Biochemist: The target is a winged helix-turn-helix domain-containing protein.

Target sequence: MSSKNTDEVFELAEMYAVLAARNPDVYTDVYTHWNNQAQKLEHKGWKKMSGKTQHDKIMQHLKKAGSITVREAMLEYSIQSLTKRIQELREMGHNIVSKVKFHPVTGQKYTRYSLS

Starting minibinder: SNLPKLKSAREQFRIFENALNELEREAREGYRRSPYKEDYREVLGYIDELKREVRRYKRKYGRGSLPPYIAVMIIMNIIGIIEDLRILERLSQ

This is the structural model for those sequences.
Amino acid sequence: MSSKNTDEVFELAEMYAVLAARNPDVYTDVYTHWNNQAQKLEHKGWKKMSGKTQHDKIMQHLKKAGSITVREAMLEYSIQSLTKRIQELREMGHNIVSKVKFHPVTGQKYTRYSLS
Amino acid sequence: SNLPKLKSAREQFRIFENALNELEREAREGYRRSPYKEDYREVLGYIDELKREVRRYKRKYGRGSLPPYIAVMIIMNIIGIIEDLRILERLSQ
């Protein structure tokens, strides 16, 4: 992966963190978002898991939290192939619906899976 | 003040667009070489949607001031994509 263009992104991130620390009344939303997202984006290695173990984690999450996305599955459970796992769960008889959503700030389209 | 100089909105959008174009190229290469094709396809979808949103914000704010919370949300999404690709590349070796 080229680091030159992505290094500039990390430099901007540091600049905003400094600005938010120095000007909390102007940058309150930045500080809150930065701290929360940085903690969630801590480096975690993916590990290969059995499909049954991944199925169990997905079902437990769906029952407790109501829905899951690919990013949540990657970050929370190191599941790299949620779409495939959802297909397998549907084949096993679980009634899982897909809904297309858009990120409220970026507008990024993503799929949210839930039990029906 | 002693604050670091904030780059202009135009320069910040250049940084976002250059990074996303580079990440797209790397994700496409990873897709060709990796058994994790579904995961690479999903990341490519995230990149495409973020590129569209960055273009929308650039039209709105590119000649003026970029609201910091918007900049930070774009940055965090780019960093998330970077981390996703690093993990996928490691798993694919």
């Amino acid at each position: 992966m080229s680091s030159k263009n992505t290094d500039e992104v990390f430099e901007l991130a540091e600049m905003y963190a400094v600005l938010a620390a120095r000007n909390p009344d102007v940058y309150t939303d930045v500080y809150t978002h930065w701290n929360n997202q940085a903690q969630k984006l801590e480096h975690k290695g993916w590990k290969k898991m059995s499909g049954k173990t991944q199925h169990d984690k997905i079902m437990q999450h769906l029952k407790k939290a109501g829905s899951i996305t690919v990013r949540e599955a990657m970050l929370e459970y190191s599941i790299q192939s949620l779409t495939k796992r959802i297909q397998e769960l549907r084949e096993m008889g679980h009634n899982i619906v897909s809904k297309v959503k858009f990120h409220p700030v970026t507008g990024q389209k993503y799929t949210r899976y839930s039990l029906s | 003040s002693n604050l670091p100089k904030l780059k202009s909105a135009r320069e910040q959008f250049r940084i976002f667009e250059n990074a996303l174009n580079e990440l797209e190229r790397e994700a496409r290469e990873g897709y060709r070489r990796s058994p994790y094709k579904e995961d690479y396809r999903e990341v490519l979808g995230y990149i495409d949607e973020l590129k569209r949103e960055v273009r929308r914000y650039k039209r709105k704010y590119g000649r003026g001031s970029l609201p910091p919370y918007i900049a930070v949300m774009i940055i965090m999404n780019i960093i998330g994509i970077i981390e996703d690709l690093r993990i996928l590349e490691r798993l694919s070796q």

Structural biologist: All structures and binding outcomes here are computer predictions, not measurements.

Biochemist: Does a binder with tryptophan in place of Leu3, aspartate in place of Glu42 and asparagine in place of Leu85 match, exceed or fall short of the original?

Structural biologist: It matches it in predicted binding, so the original remains the current lead. The pose shifts, and Trp3 keeps target Leu19 while trading Arg22 for Asn23. Position 85 loses target Met1; position 42 has no lasting contact either way.

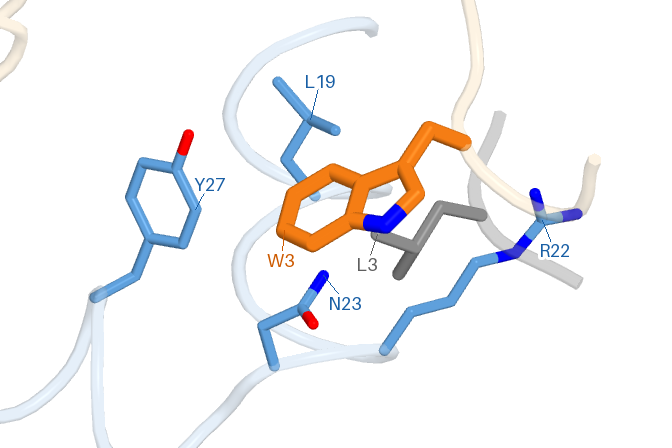
Tryptophan (orange) in place of Leu3 (gray), with target Leu19, Arg22 and Asn23 (blue). Here and below, any dashes link polar atoms that lie close in one sampled model; the discussion ignores those that don't recur across predictions.

Biochemist: Is the candidate with lysine in place of Glu38 and isoleucine in place of Met76 a weaker or stronger partner?

Structural biologist: Stronger, by prediction, and it becomes the current lead. Met76 touches target Trp34, Gln37 and Leu41; the shorter, branched isoleucine keeps only Trp34. Position 38 stays off the interface. The binder resettles, with Tyr36 hydrogen-bonding to target His94, Tyr46 meeting target Trp46 and Asp84 meeting target Met49, which may explain the gain.

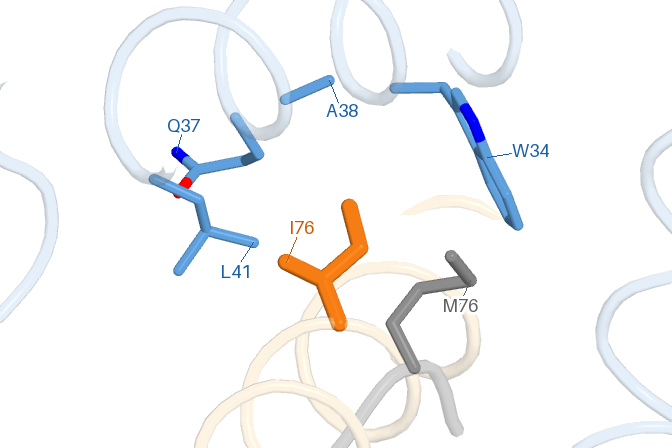
Isoleucine in place of Met76, with target Trp34, Gln37 and Leu41.

Biochemist: So with isoleucine in place of Val72 and leucine in place of Asp84, does binding go down?

Structural biologist: Yes, predicted binding drops sharply. In the current lead, Val72 sits against target Tyr16, Val30 and Trp34, and Asp84 against target Met49. This candidate has no reliable placement, so contacts cannot explain the drop.

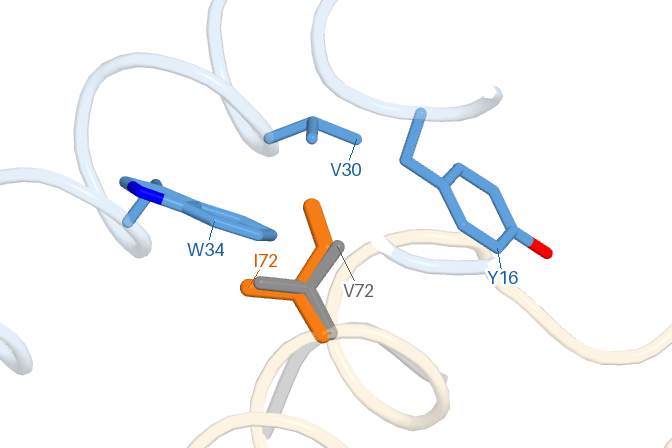
Isoleucine in place of Val72, overlaid on the earlier pose with target Tyr16, Val30 and Trp34.

Biochemist: Does asparagine in place of Tyr69, again with leucine in place of Asp84, make a better binder?

Structural biologist: No, it is predicted far worse. Tyr69 only grazes target Val30 and His33 beforehand, and the new arrangement is uncertain. Neither replacement is tested alone, so neither takes the blame.

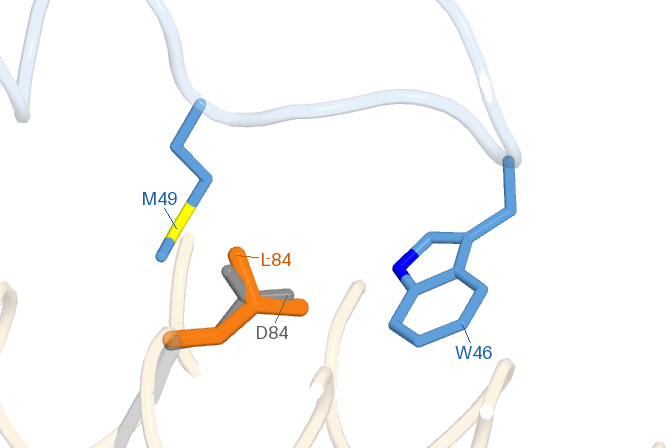
Leucine in place of Asp84, overlaid on the earlier pose with target Trp46 and Met49.

Biochemist: How does binding change with lysine in place of Glu26, aspartate in place of Glu83 and leucine in place of Asp84?

Structural biologist: Predicted binding rises greatly, and all three carry forward. In a shifted pose, position 84 leaves target Met49 for Trp34, Gln37, Ala38 and Leu41, a largely nonpolar patch that plausibly suits leucine better than a carboxylate. Position 26 still touches target Met1, and 83 still lacks a steady partner. Binder Asp39 gains a salt bridge to target Lys44. Since Leu84 also appears in two poor candidates, its value seems to depend on the accompanying replacements.

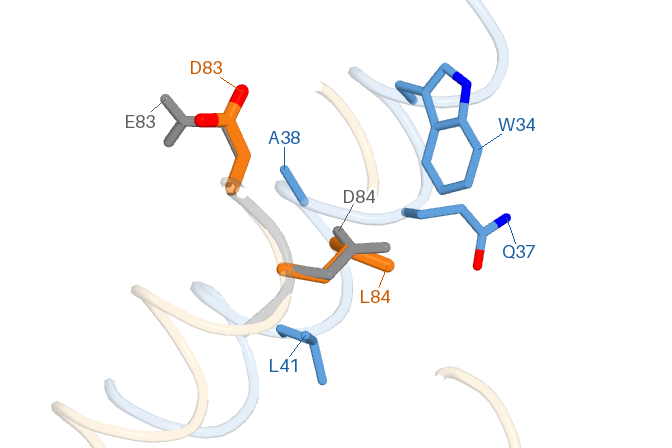
Leucine in place of Asp84 and aspartate in place of Glu83, with target Trp34, Gln37, Ala38 and Leu41 in the new pose.

Biochemist: How would you rate glutamate in place of Asp39 with alanine in place of Asn77?

Structural biologist: Very harmful, the prediction suggests, with no dependable pose. Asp39 touches target Leu41 besides pairing with Lys44, and Asn77 hydrogen-bonds to target Trp34. Alanine's side chain cannot make that bond, and the longer glutamate might misplace the charge.

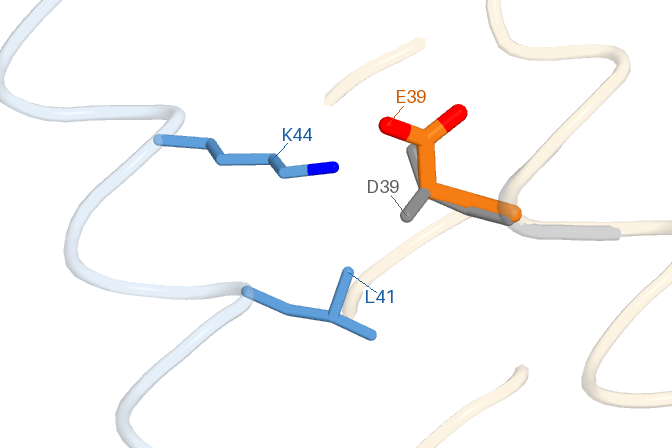
Glutamate in place of Asp39, overlaid on the earlier pose with target Leu41 and Lys44.

Biochemist: Does tyrosine in place of Val72, with alanine in place of Met73, match, exceed or fall short of the current lead?

Structural biologist: It falls far short in predicted binding. The binder moves: position 72 keeps target Tyr16 but loses Tyr27, while 73 exchanges target Tyr27 and Val30 for Trp34. Tyrosine may be too bulky, alanine too small, or both.

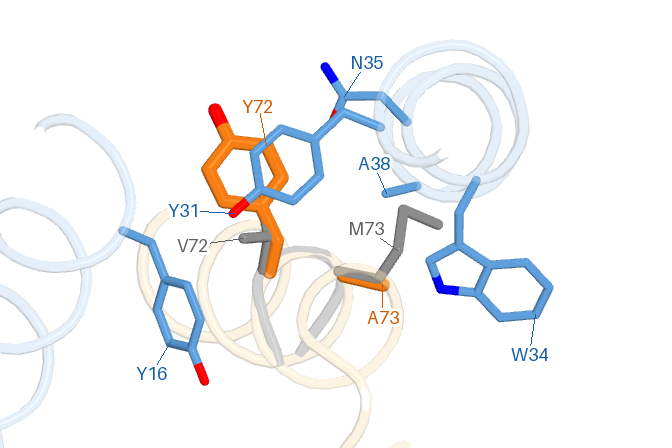
Tyrosine in place of Val72 and alanine in place of Met73, with target Tyr16 and Trp34 in the new pose.

Biochemist: Is the binder weaker or stronger with methionine in place of Gln12 and leucine in place of Ile87?

Structural biologist: Neither, as modelled, so the current lead stands. Met12 still lies against target Leu12 and Tyr16 but loses the hydrogen bond to Tyr16, suggesting that bond is dispensable. Leu87 covers target Ala38, Leu41 and Glu42, as isoleucine does.

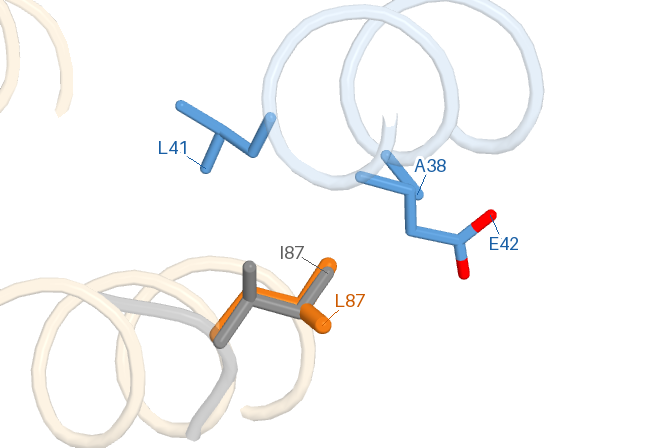
Leucine in place of Ile87, with target Ala38, Leu41 and Glu42.

Biochemist: If I introduce glutamate in place of Ala71 and asparagine in place of Glu89, does binding go down?

Structural biologist: Yes, it is expected to drop. Position 71 keeps target Tyr16 and even adds a hydrogen bond to it, but the binder loses contacts with nearby target Leu12, Met15 and Leu19. A charge may be costly beside that nonpolar surface. Position 89 also loses its faint contact with target Met1.

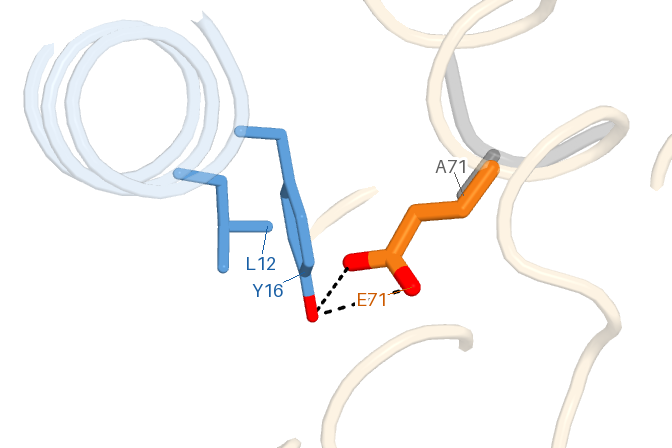
Glutamate in place of Ala71, with target Leu12 and Tyr16.

Biochemist: Is the candidate with arginine in place of Lys5 and isoleucine in place of Val72 the better binder?

Structural biologist: Yes, predicted better, and both replacements join the current lead. Ile72 keeps target Tyr16 and Tyr27 and adds Leu19 and Ala20, while position 5 stops brushing target Met15. The extra carbon plausibly fills a hydrophobic gap, though its effect isn't isolated. The earlier, poor candidate with Ile72 starts from a different sequence and pose.

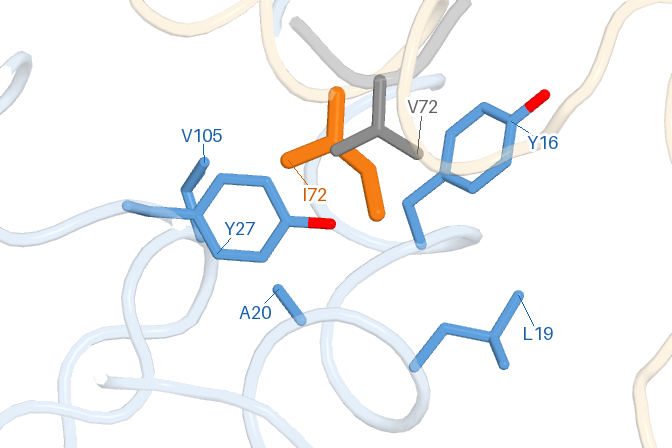
Isoleucine in place of Val72, with target Tyr16, Leu19, Ala20 and Tyr27.

Biochemist: Briefly, what do asparagine in place of Ile15 and isoleucine in place of Phe16 do?

Structural biologist: They severely erode predicted binding. Position 15 loses target Val9 and Leu12, keeping only Glu8, and 16 now hardly reaches target Leu12. Binder Arg14 also loses its salt bridge to target Glu8. Reduced hydrophobic cover is a likely cause.

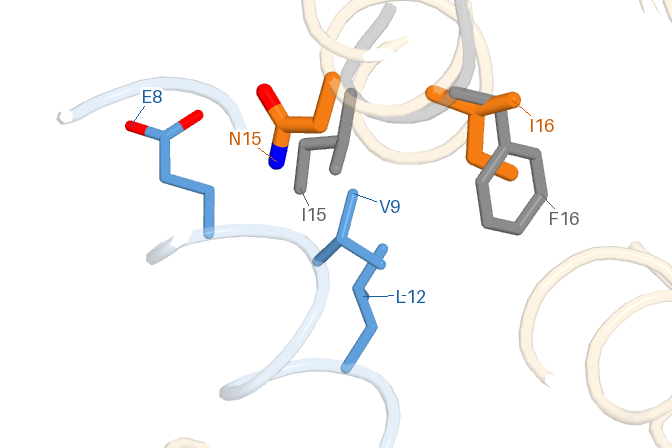
Asparagine in place of Ile15 and isoleucine in place of Phe16, with target Glu8, Val9 and Leu12.

Biochemist: How do you rate glutamate in place of Lys60 with glutamine in place of Asn77?

Structural biologist: Neutral, by prediction, and neither is kept. Position 60 remains outside the interface. Gln77 loses the hydrogen bond to target Trp34 but still rests against it and adds target Val30, perhaps compensating.

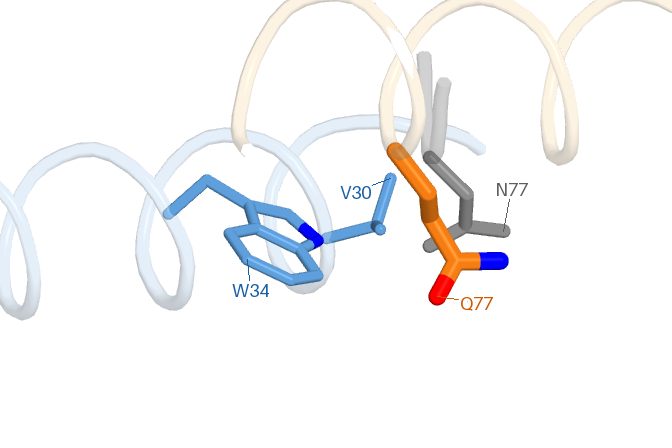
Glutamine in place of Asn77, with target Val30 and Trp34.

Biochemist: With leucine in place of Lys7, phenylalanine in place of Pro68 and methionine in place of Gly80, does binding hold, rise or fall?

Structural biologist: Computed binding falls steeply, with no trustworthy pose. In the current lead, Lys7 meets target Leu12, Pro68 meets target Tyr16 and Leu19, and Gly80 skims target Trp34. Larger side chains at 68 and 80 could crowd the interface, but that is conjecture.

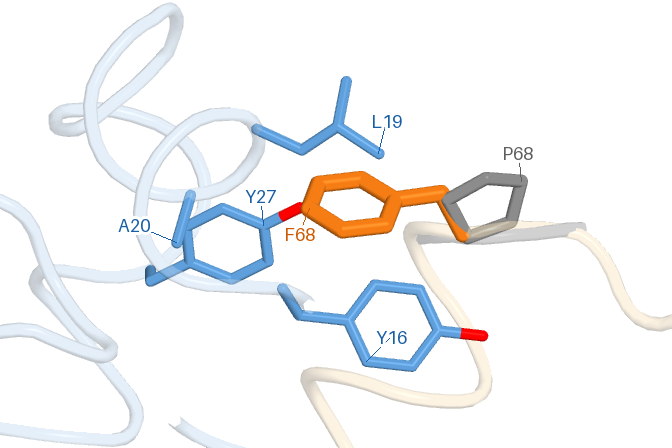
Phenylalanine in place of Pro68, overlaid on the earlier pose with target Tyr16 and Leu19.

Biochemist: Do valine in place of Ile15 and alanine in place of Asn18 give a weaker or stronger partner?

Structural biologist: Apparently neither in the predictions, so the current lead stays. Val15 preserves the contacts with target Glu8, Val9 and Leu12, and Ala18 still meets target Asn5. Set beside the asparagine candidate, this suggests nonpolar character matters more than exact size at 15.

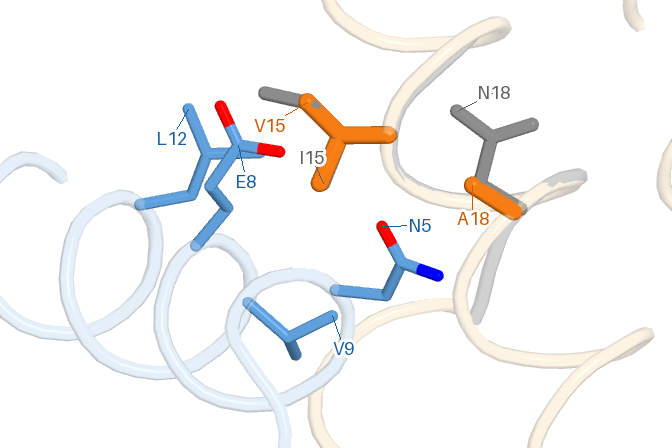
Valine in place of Ile15 and alanine in place of Asn18, with target Asn5, Glu8, Val9 and Leu12.

Biochemist: So with lysine in place of Tyr69 and glutamine in place of Glu89, does binding go down?

Structural biologist: No, modelled binding holds steady, and neither carries forward. Position 69 trades a glancing contact with target Tyr27 for packing against Val26, and 89 still just brushes target Met1. Both look peripheral in this pose.

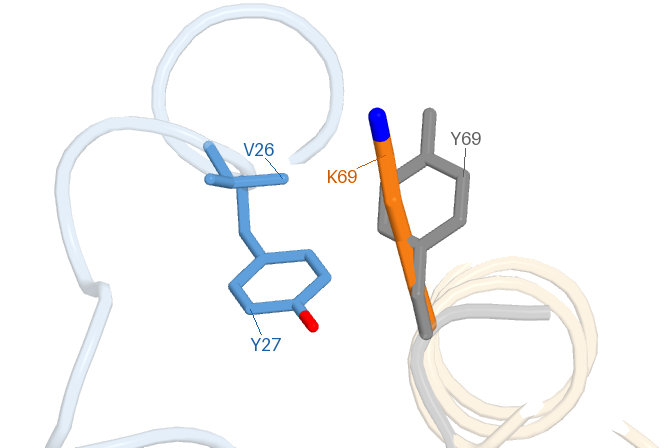
Lysine in place of Tyr69, with target Val26 and Tyr27.

Biochemist: Is the binder better with glutamine in place of Ala19, tryptophan in place of Ile76 and methionine in place of Asn77?

Structural biologist: No, predicted far worse, and its placement is unresolved. Beforehand, Ala19 lightly touches target Asn5 and Val9, Ile76 sits against target Tyr27 and Val30, and Asn77 hydrogen-bonds to target Trp34. All three replacements add bulk, which may not fit.

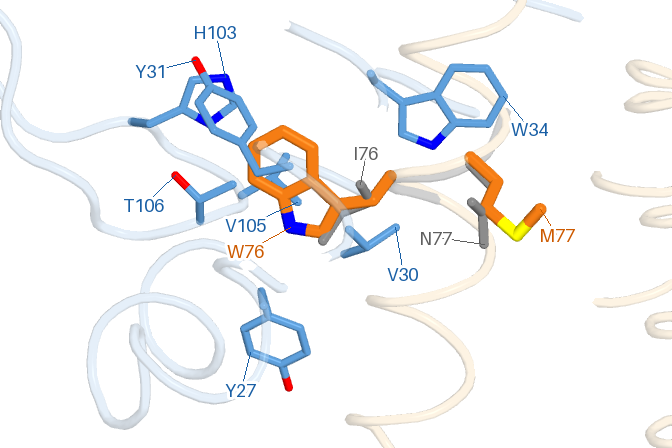
Tryptophan in place of Ile76 and methionine in place of Asn77, overlaid on the earlier pose with target Tyr27, Val30 and Trp34.

Biochemist: Which design comes out best overall?

Structural biologist: The one carrying Arg5, Lys26, Lys38, Ile72, Ile76, Asp83 and Leu84. It is predicted to bind far better than the start, with a confidently modelled interface.

Final sequence: SNLPRLKSAREQFRIFENALNELERKAREGYRRSPYKKDYREVLGYIDELKREVRRYKRKYGRGSLPPYIAIMIIINIIGIIDLLRILERLSQ

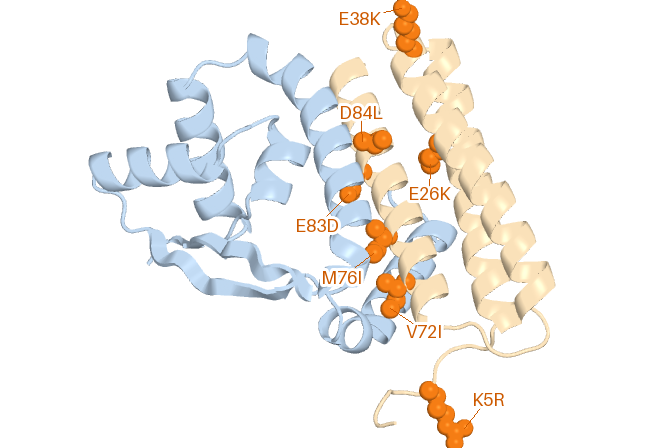
The final complex, with the target pale blue, the binder pale orange and changed side chains as orange spheres.

Biochemist: What does this target want from a binder?

Structural biologist: The predictions favor a long hydrophobic face on the binder's third helix, built mostly from medium-sized side chains. Ile72, Met73, Ile75 and Ile76 cover the region around target Tyr16, Tyr27 and Val30, while Leu84 and Ile87 cover the patch around target Ala38 and Leu41. On the first helix, isoleucine or valine at 15, alongside Phe16, covers target Val9 and Leu12.

Among polar groups, they favor an amide at binder position 77 beside target Trp34, and the best design pairs Arg14 with target Glu8 and Asp39 with target Lys44. They disfavor candidates with large aromatics at binder positions 68, 72 or 76, a charge at 71, or a polar residue at 15. Those replacements all come with others, so each warning is an inference.